# Fitting a minibinder to a transposase

Let's begin with a valine. It sits on a strand of our target, an IS200/IS605 family transposase from the Terrabacteria group, and its backbone offers a binder somewhere to pair a strand of its own. Nothing here is measured in a laboratory: all structures and outcomes are computed predictions.

Here is the target: MPIRKLSGGTVYDLSIHLVLVTKYRKKVINSEILKRLEEISRDLCQKWDCELKEFNGEPDHIHLLIDINPKVKISSFANNLKTITSRAIRKEFSQHCDCYFYKKVFWKIGYFVSSTGGVNLETVKKYICETQNTPSSNSSTTESKITVPVPLEAE

And here is the starting minibinder, 69 residues long: EIKEFDSVEEALEYLKERAPKVAEEAERLVRLLRKNGDKIVSVQVEPKENGNGKKEYHYMFYMEDDDEQ

In silico complex, binder last:
């Protein structure tokens, strides 16, 4: 017999894959940052009465599998996750992050969502590249196709 | 080959014709997102060939950030 699901417990009816991509696809996420991102993500899922089922990451993105509380607005959760993780990582790893970002940024604008079996790392990578080249981005400068100021590196 | 749709309905019809079970999952997610007022910007669908030579269909919704706190 299910325990207390009917009297106030959370009933999950959908699992989602949530993908966040670093601004400019910078390869800023190292193993220490990834560990912190998972810790913060798990804590936030609990606070939003959701369950973090899986957490994976690469240097330029993270992928969460979440059982979503049906009362949760996914955009609000994603916004909170992006804000909290950006703030914490930039504070706790400031010297490292400053090598990648001049401004107080961390995540790409927007986020990606899919259901069971809908997420594929190659698809995410291709979509990121195509978004940088979409027609609305030619003059926008909003997010992806940013001309990096001349780095003081060789060349 | 990734196909991009600016219309959720077109993406769902594309999936329904080719992968009905995936389309059903995507439609459930669309209903959840829309019930809560979340905005879907675009949909990408990719056919992938699995180890058995059969096509699988993967999809991803690109979502707009919430402007308000």
């Amino acid at each position: 017999m299910p325990i207390r699901k009917l009297s106030g417990g959370t009933v999950y009816d959908l699992s989602i894959h949530l993908v966040l991509v670093t601004k400019y696809r910078k390869k800023v996420i190292n193993s220490e940052i990834l560990k912190r991102l998972e810790e913060i993500s798990r804590d936030l899922c609990q606070k939003w009465d959701c369950e973090l089922k899986e957490f994976n990451g690469e240097p330029d993105h993270i992928h969460l599998l979440i059982d979503i509380n049906p009362k949760v607005k996914i955009s609000s959760f994603a916004n909170n996750l992006k804000t909290i993780t950006s703030r914490a990582i930039r504070k706790e790893f400031s010297q490292h992050c400053d090598c990648y970002f001049y401004k107080k940024v961390f995540w790409k604008i927007g986020y990606f969502v899919s259901s069971t079996g809908g997420v594929n790392l190659e698809t995410v990578k291709k979509y990121i590249c195509e978004t940088q080249n979409t027609p609305s981005s030619n003059s926008s400068t909003t997010e992806s196709k940013i001309t990096v100021p001349v780095p003081l590196e060789a060349e | 080959e990734i196909k991009e749709f600016d219309s959720v309905e077109e993406a769902l019809e594309y999936l329904k014709e080719r992968a009905p079970k995936v389309a059903e999952e995507a439609e459930r997610l669309v209903r959840l997102l829309r019930k809560n007022g979340d905005k879907i910007v675009s949909v990408q669908v990719e056919p992938k060939e699995n180890g058995n030579g059969k096509k699988e269909y993967h999809y991803m919704f690109y979502m707009e950030d919430d402007d308000e706190q």

That valine is target V113. The binder's third strand runs alongside it, while the binder's second helix and the following loop reach target K73 to S75. Edits always refer to the binder, and each variant is built on the current lead, the best design so far.

## 1. N36H

On the matter of N36H, predicted binding improves. Asparagine, on the binder's second helix, touches only target K73. Histidine spreads along K71, V72 and K73 and hydrogen-bonds to the P70 backbone, while binder L32 also reaches P70. A flat, polar ring seems to suit this loop, and H36 is carried forward.

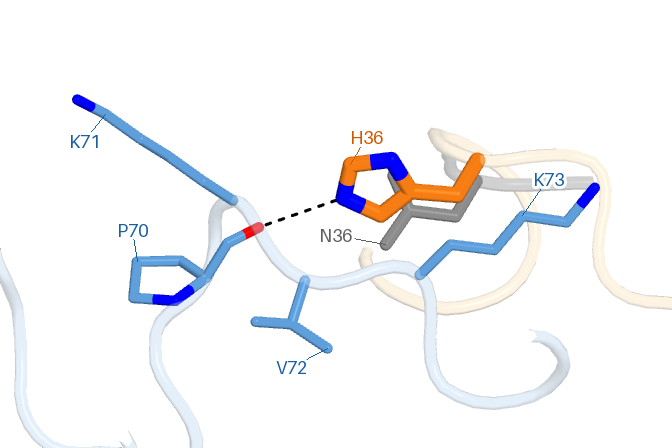
N36H with target P70 to K73, showing the old side chain in gray, the new one in orange and the target in blue. Dashes in these pictures mark polar contacts in a single prediction; only those that persist from model to model count as bonds in the text.

## 2. I2F, E4R, H36T, F61L

With I2F, E4R, H36T and F61L applied, predicted binding is roughly maintained. F2 adds contact with target E130, but T36 covers only K73, losing the rest of the loop. L61 keeps the backbone pairing with V113. Gains and losses may cancel, and the current lead stays.

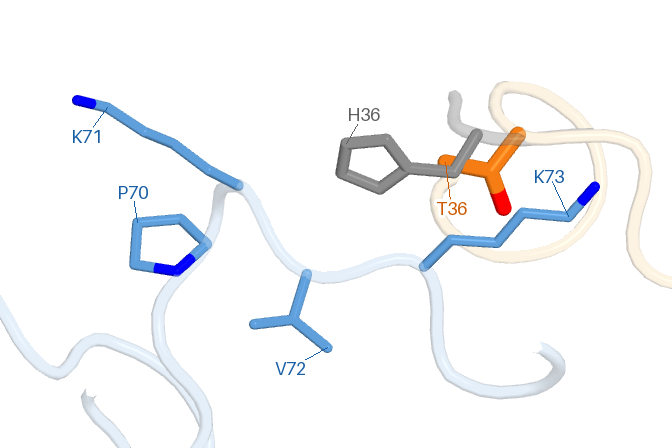
H36T beside target P70, K71, V72 and K73.

## 3. L29M, E46Q, D66S, Q69Y

Here we evaluate L29M, E46Q, D66S and Q69Y, and the result is a looser predicted binder. M29, on the second helix, reaches target L14 and I16, and Y69 finds new partners around N79 and W107. But neutral Q46 gives up the salt bridge to K126, and S66 lets go of S75 and S76. Those polar losses may outweigh the added surface. We keep none of it.

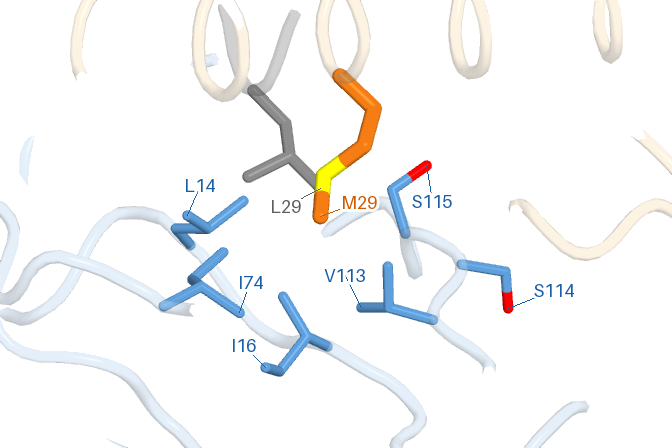
L29M among target L14, I16, I74 and V113 to S115.

## 4. D38T, E46A, M63S, D65L

The variant with D38T, E46A, M63S and D65L is computed to bind far more weakly than the current lead. Three acids disappear together, taking with them the salt bridges to target K126 and K82 and the hydrogen bonds to the I74 and S75 backbone. Small S63 also loses V113. Stripping negative charge from a lysine-rich site is a plausible cause, though we can't apportion blame. The set is dropped.

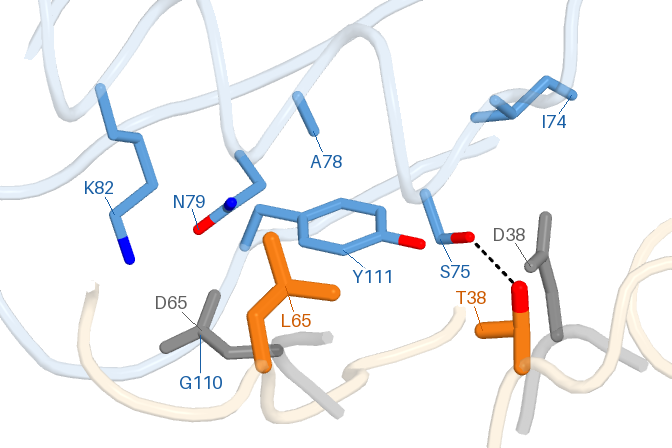
D65L and D38T with target I74, S75, N79, K82 and Y111.

## 5. E46L, K48T, M60Y, F61V

We check E46L, K48T, M60Y and F61V, and the prediction looks like a downgrade. On the binder's third strand, Y60 trades target S114 for T123 and V124, and V61 still pairs with V113. On the second strand, leucine cannot replace the E46 salt bridge to K126, which may contribute. The current lead stands.

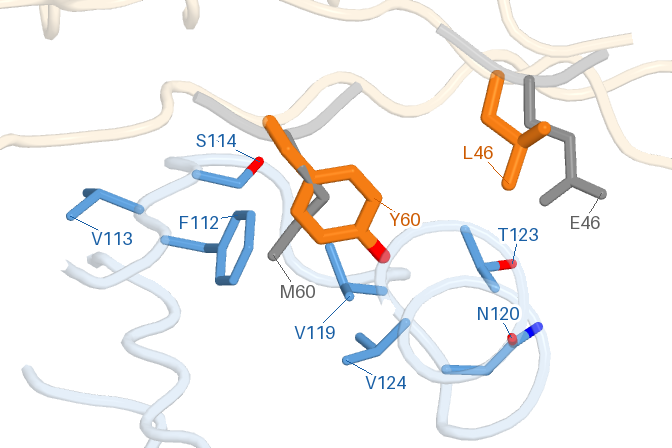
M60Y and E46L near target F112, V119, T123 and V124.

## 6. H36F, Q44Y, Y59H, M60Y

As for H36F, Q44Y, Y59H and M60Y, predicted binding suffers badly. F36 covers the same loop as histidine but cannot hydrogen-bond to target P70. Y60 loses F112 and S114, Y44 only grazes Y127, and H59 drops the backbone link to G118. The whole binder shifts, and the K126 salt bridge breaks. Perhaps the new rings cannot all fit in the original position, so we leave them behind.

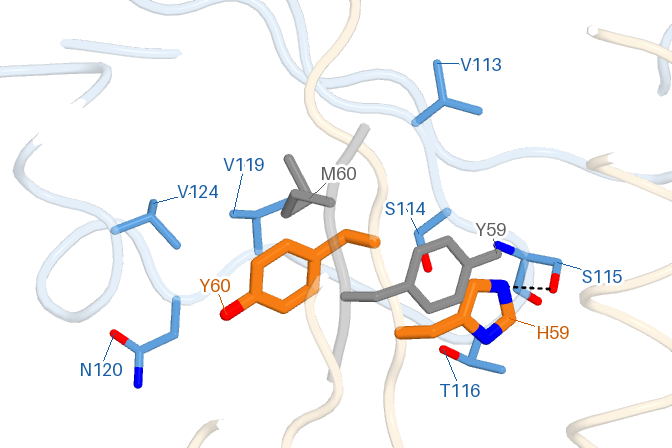
Y59H and M60Y with target V113 to T116, V119 and V124.

## 7. L32Y

With L32Y applied, modelled binding holds about level. Leucine, on the second helix, rests against target L14 and P70. Tyrosine keeps both, adds I74 and hydrogen-bonds to the backbone of N69, P70 and V72. Why no gain? Binder H36 loses K71 and D66 loses its bond to S76, which might offset the additions. The current lead is unchanged.

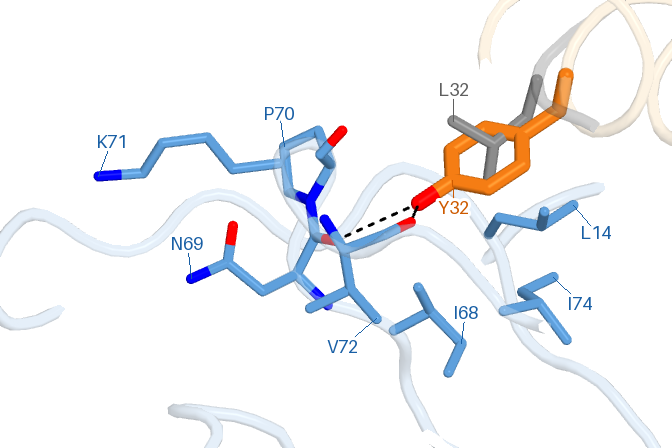
L32Y with target L14, N69, P70, V72 and I74.

## 8. F61V

Now we evaluate F61V alone, and it gives a looser predicted binder. Both residues pair with target V113 through the backbone, so the local contacts don't explain this. Farther along, binder D65 and D66 lose contacts with G110, S75 and S76. Since leucine appeared tolerable earlier, the position may need a larger hydrophobic side chain than valine to support the binder's fold. F61 stays.

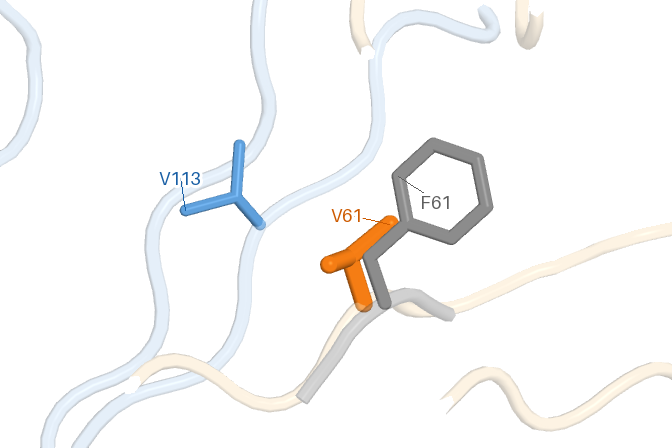
F61V opposite target V113.

## 9. E4R, L32Y, H58T, D66E

The E4R, L32Y, H58T and D66E variant is predicted to bind more strongly than the current lead. Y32 again bonds to the target loop's backbone. T58, on the third strand, keeps G118 and adds T116 and hydrogen bonds to Y127. The longer E66 holds S75 and S76 while reaching a salt bridge with K73. R4 has no lasting target contact.

L32Y alone made little difference, so the gain probably involves the other edits or their combination. All four go into the new current lead.

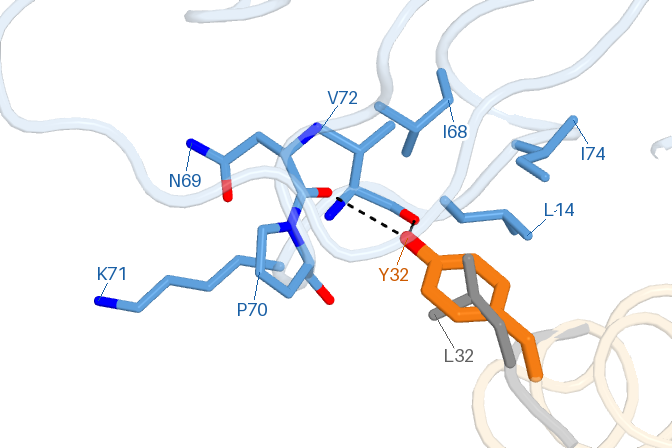
L32Y among target L14, I68 to V72 and I74.

## 10. R4P, L29F, M63Q, D65E

We check R4P, L29F, M63Q and D65E, and this looks like a predicted step down. F29 adds target L14, I16 and I74, and Q63 adds a hydrogen bond to Y111. E65 keeps the K82 salt bridge but loses G110, and neighboring binder E66 loses K73. Lengthening the acid may disturb this loop, and proline may strain the first strand. Nothing is retained.

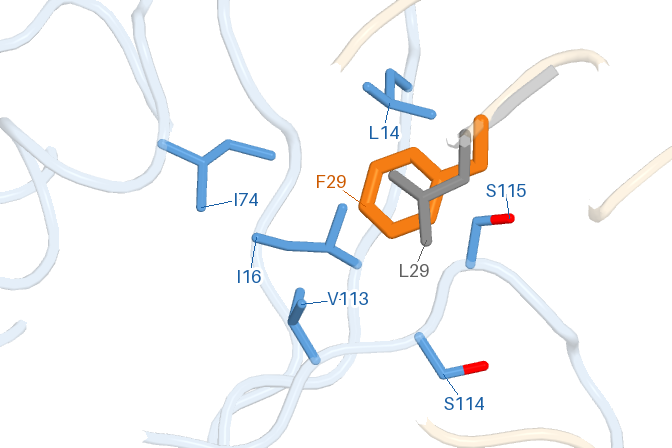
L29F with target L14, I16, I74 and V113 to S115.

## 11. Y59F

When it comes to Y59F, predicted binding is essentially unaffected. Removing the hydroxyl costs the hydrogen bonds to target S115, yet the ring still lies against S114 and T116, and the backbone bonds survive. The hydroxyl appears dispensable, though the current lead keeps it.

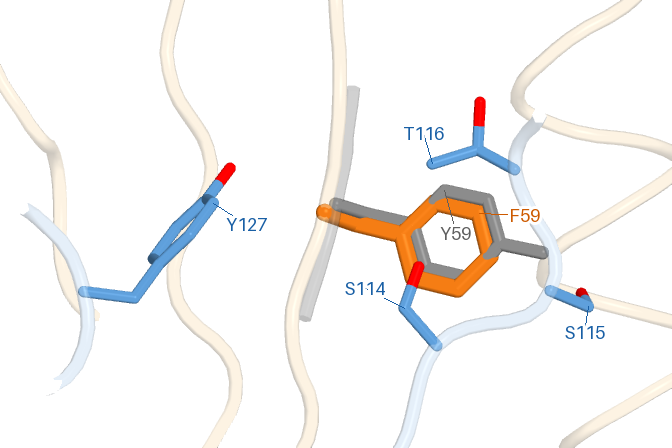
Y59F beside target S114, S115, T116 and Y127.

## 12. Q44D

With Q44D applied, binding is expected to stay about the same. Glutamine and aspartate both lean against target Y127 from the binder's second strand, and the new charge finds no salt-bridge partner. This contact seems undemanding, and we stay with Q44.

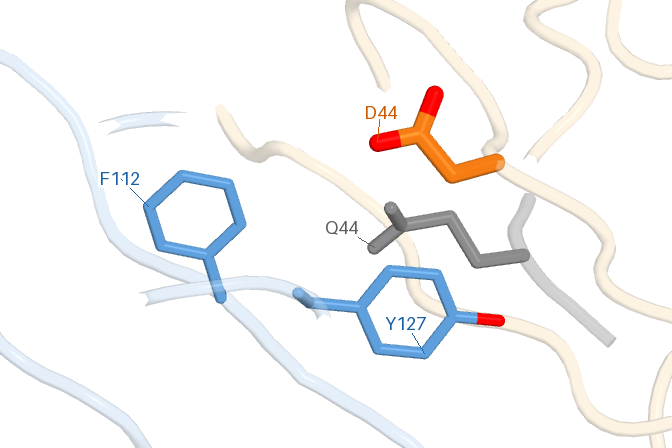
Q44D near target F112 and Y127.

## 13. D38E, K48R, Y59W, F61Y

Under evaluation are D38E, K48R, Y59W and F61Y, and the result is a looser binder in the prediction. E38 preserves the aspartate's hydrogen bonds, R48 gains one to target T123, and Y61 still pairs with V113. W59 loses T116 and the S115 hydrogen bonds, but phenylalanine gave up those bonds harmlessly. Binder E46 also loses its bond to Y127. The contacts offer no clear explanation, and the set is dropped.

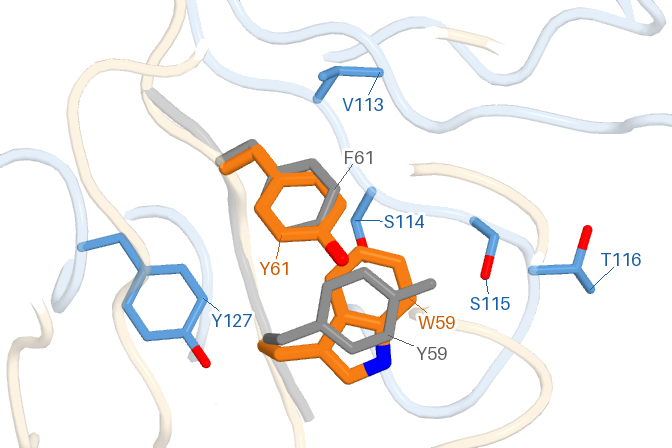
Y59W and F61Y along target V113 to T116 and Y127.

## 14. L29V, E46L, M60Q, E64K

The L29V, E46L, M60Q and E64K variant is a weaker predicted binder than the current lead. Shorter V29 loses target V113 and S114, and polar Q60 keeps only F112. L46 forfeits the K126 salt bridge, while K64 stays peripheral. Thinner hydrophobic cover and the missing charge pair are both plausible causes. We keep the current lead.

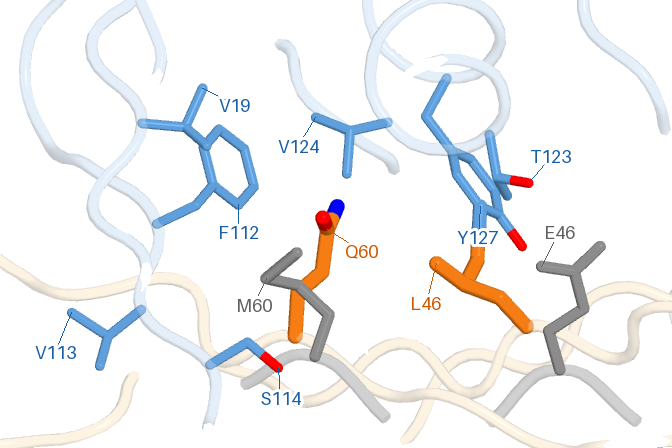
M60Q and E46L with target F112, V113, S114, T123 and Y127.

## 15. R28Y, L29N, H36E, Y59N

We check R28Y, L29N, H36E and Y59N, and the prediction is a severe downgrade. No reliable bound arrangement emerges, so we cannot describe new contacts. In the current lead, L29 and Y59 cover target V113 to T116, and small polar asparagines might leave that stretch poorly supported. The edits are discarded.

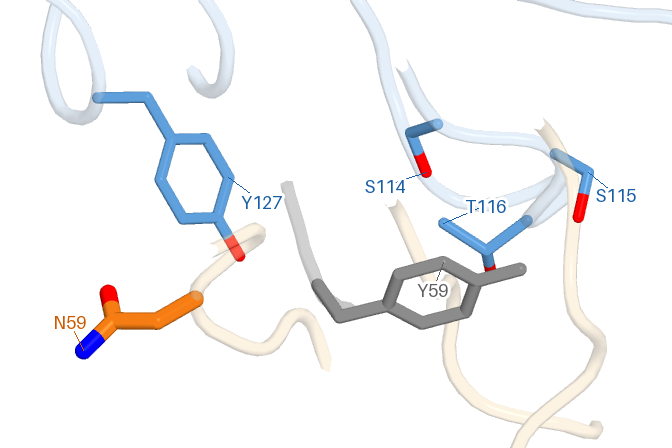
Y59N, laid onto the earlier design's pose, with target S114 to T116 and Y127.

## 16. D38M

On the matter of D38M, computed binding suffers. Aspartate, in the loop after the second helix, hydrogen-bonds to target S75 and the backbone of I74 and S75, where a target helix begins. Methionine touches the same region but makes none of those bonds. Exposed backbone amides at a helix start welcome a carboxylate, which probably explains the loss. D38 stays.

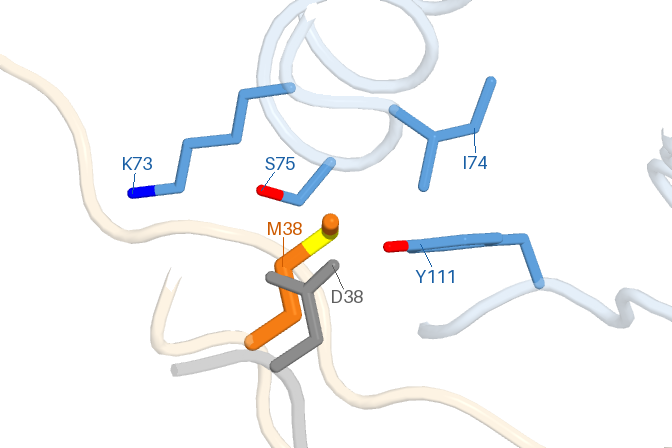
D38M with target K73, I74, S75 and Y111.

## What this target wants

The best design overall is variant 9, carrying E4R, L32Y, N36H, H58T and D66E, with a confidently modelled interface.

Its sequence is: EIKRFDSVEEALEYLKERAPKVAEEAERLVRYLRKHGDKIVSVQVEPKENGNGKKEYTYMFYMEDEDEQ

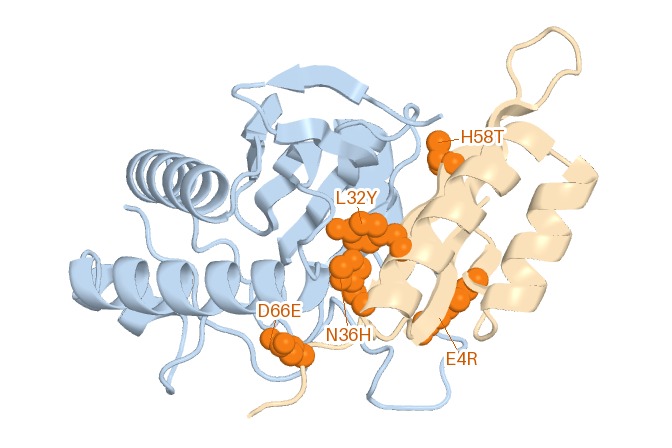
The final complex, with the target in pale blue, the binder in pale orange and side chains changed from the start as orange spheres.

So what do the predictions favor? At the center, they favor a strand paired with target Y111 to S114, with a tyrosine or phenylalanine at binder 59 and sizeable hydrophobic side chains at 29, 60, 61 and 63. Beside the target's P70 loop, they favor histidine at 36, with either leucine or tyrosine at 32.

Around that center, they favor well-placed acids: binder D38 at the target helix start, E46 facing K126, D65 facing K82 and E66 facing K73. Threonine at 58 adds bonds to Y127, while position 44 accepts glutamine or aspartate.

The predictions argue most directly against methionine at 38 and valine at 61. They also discourage removing the other acids or making the center polar, though that evidence comes from grouped edits. And extra contacts alone do not guarantee better predicted binding.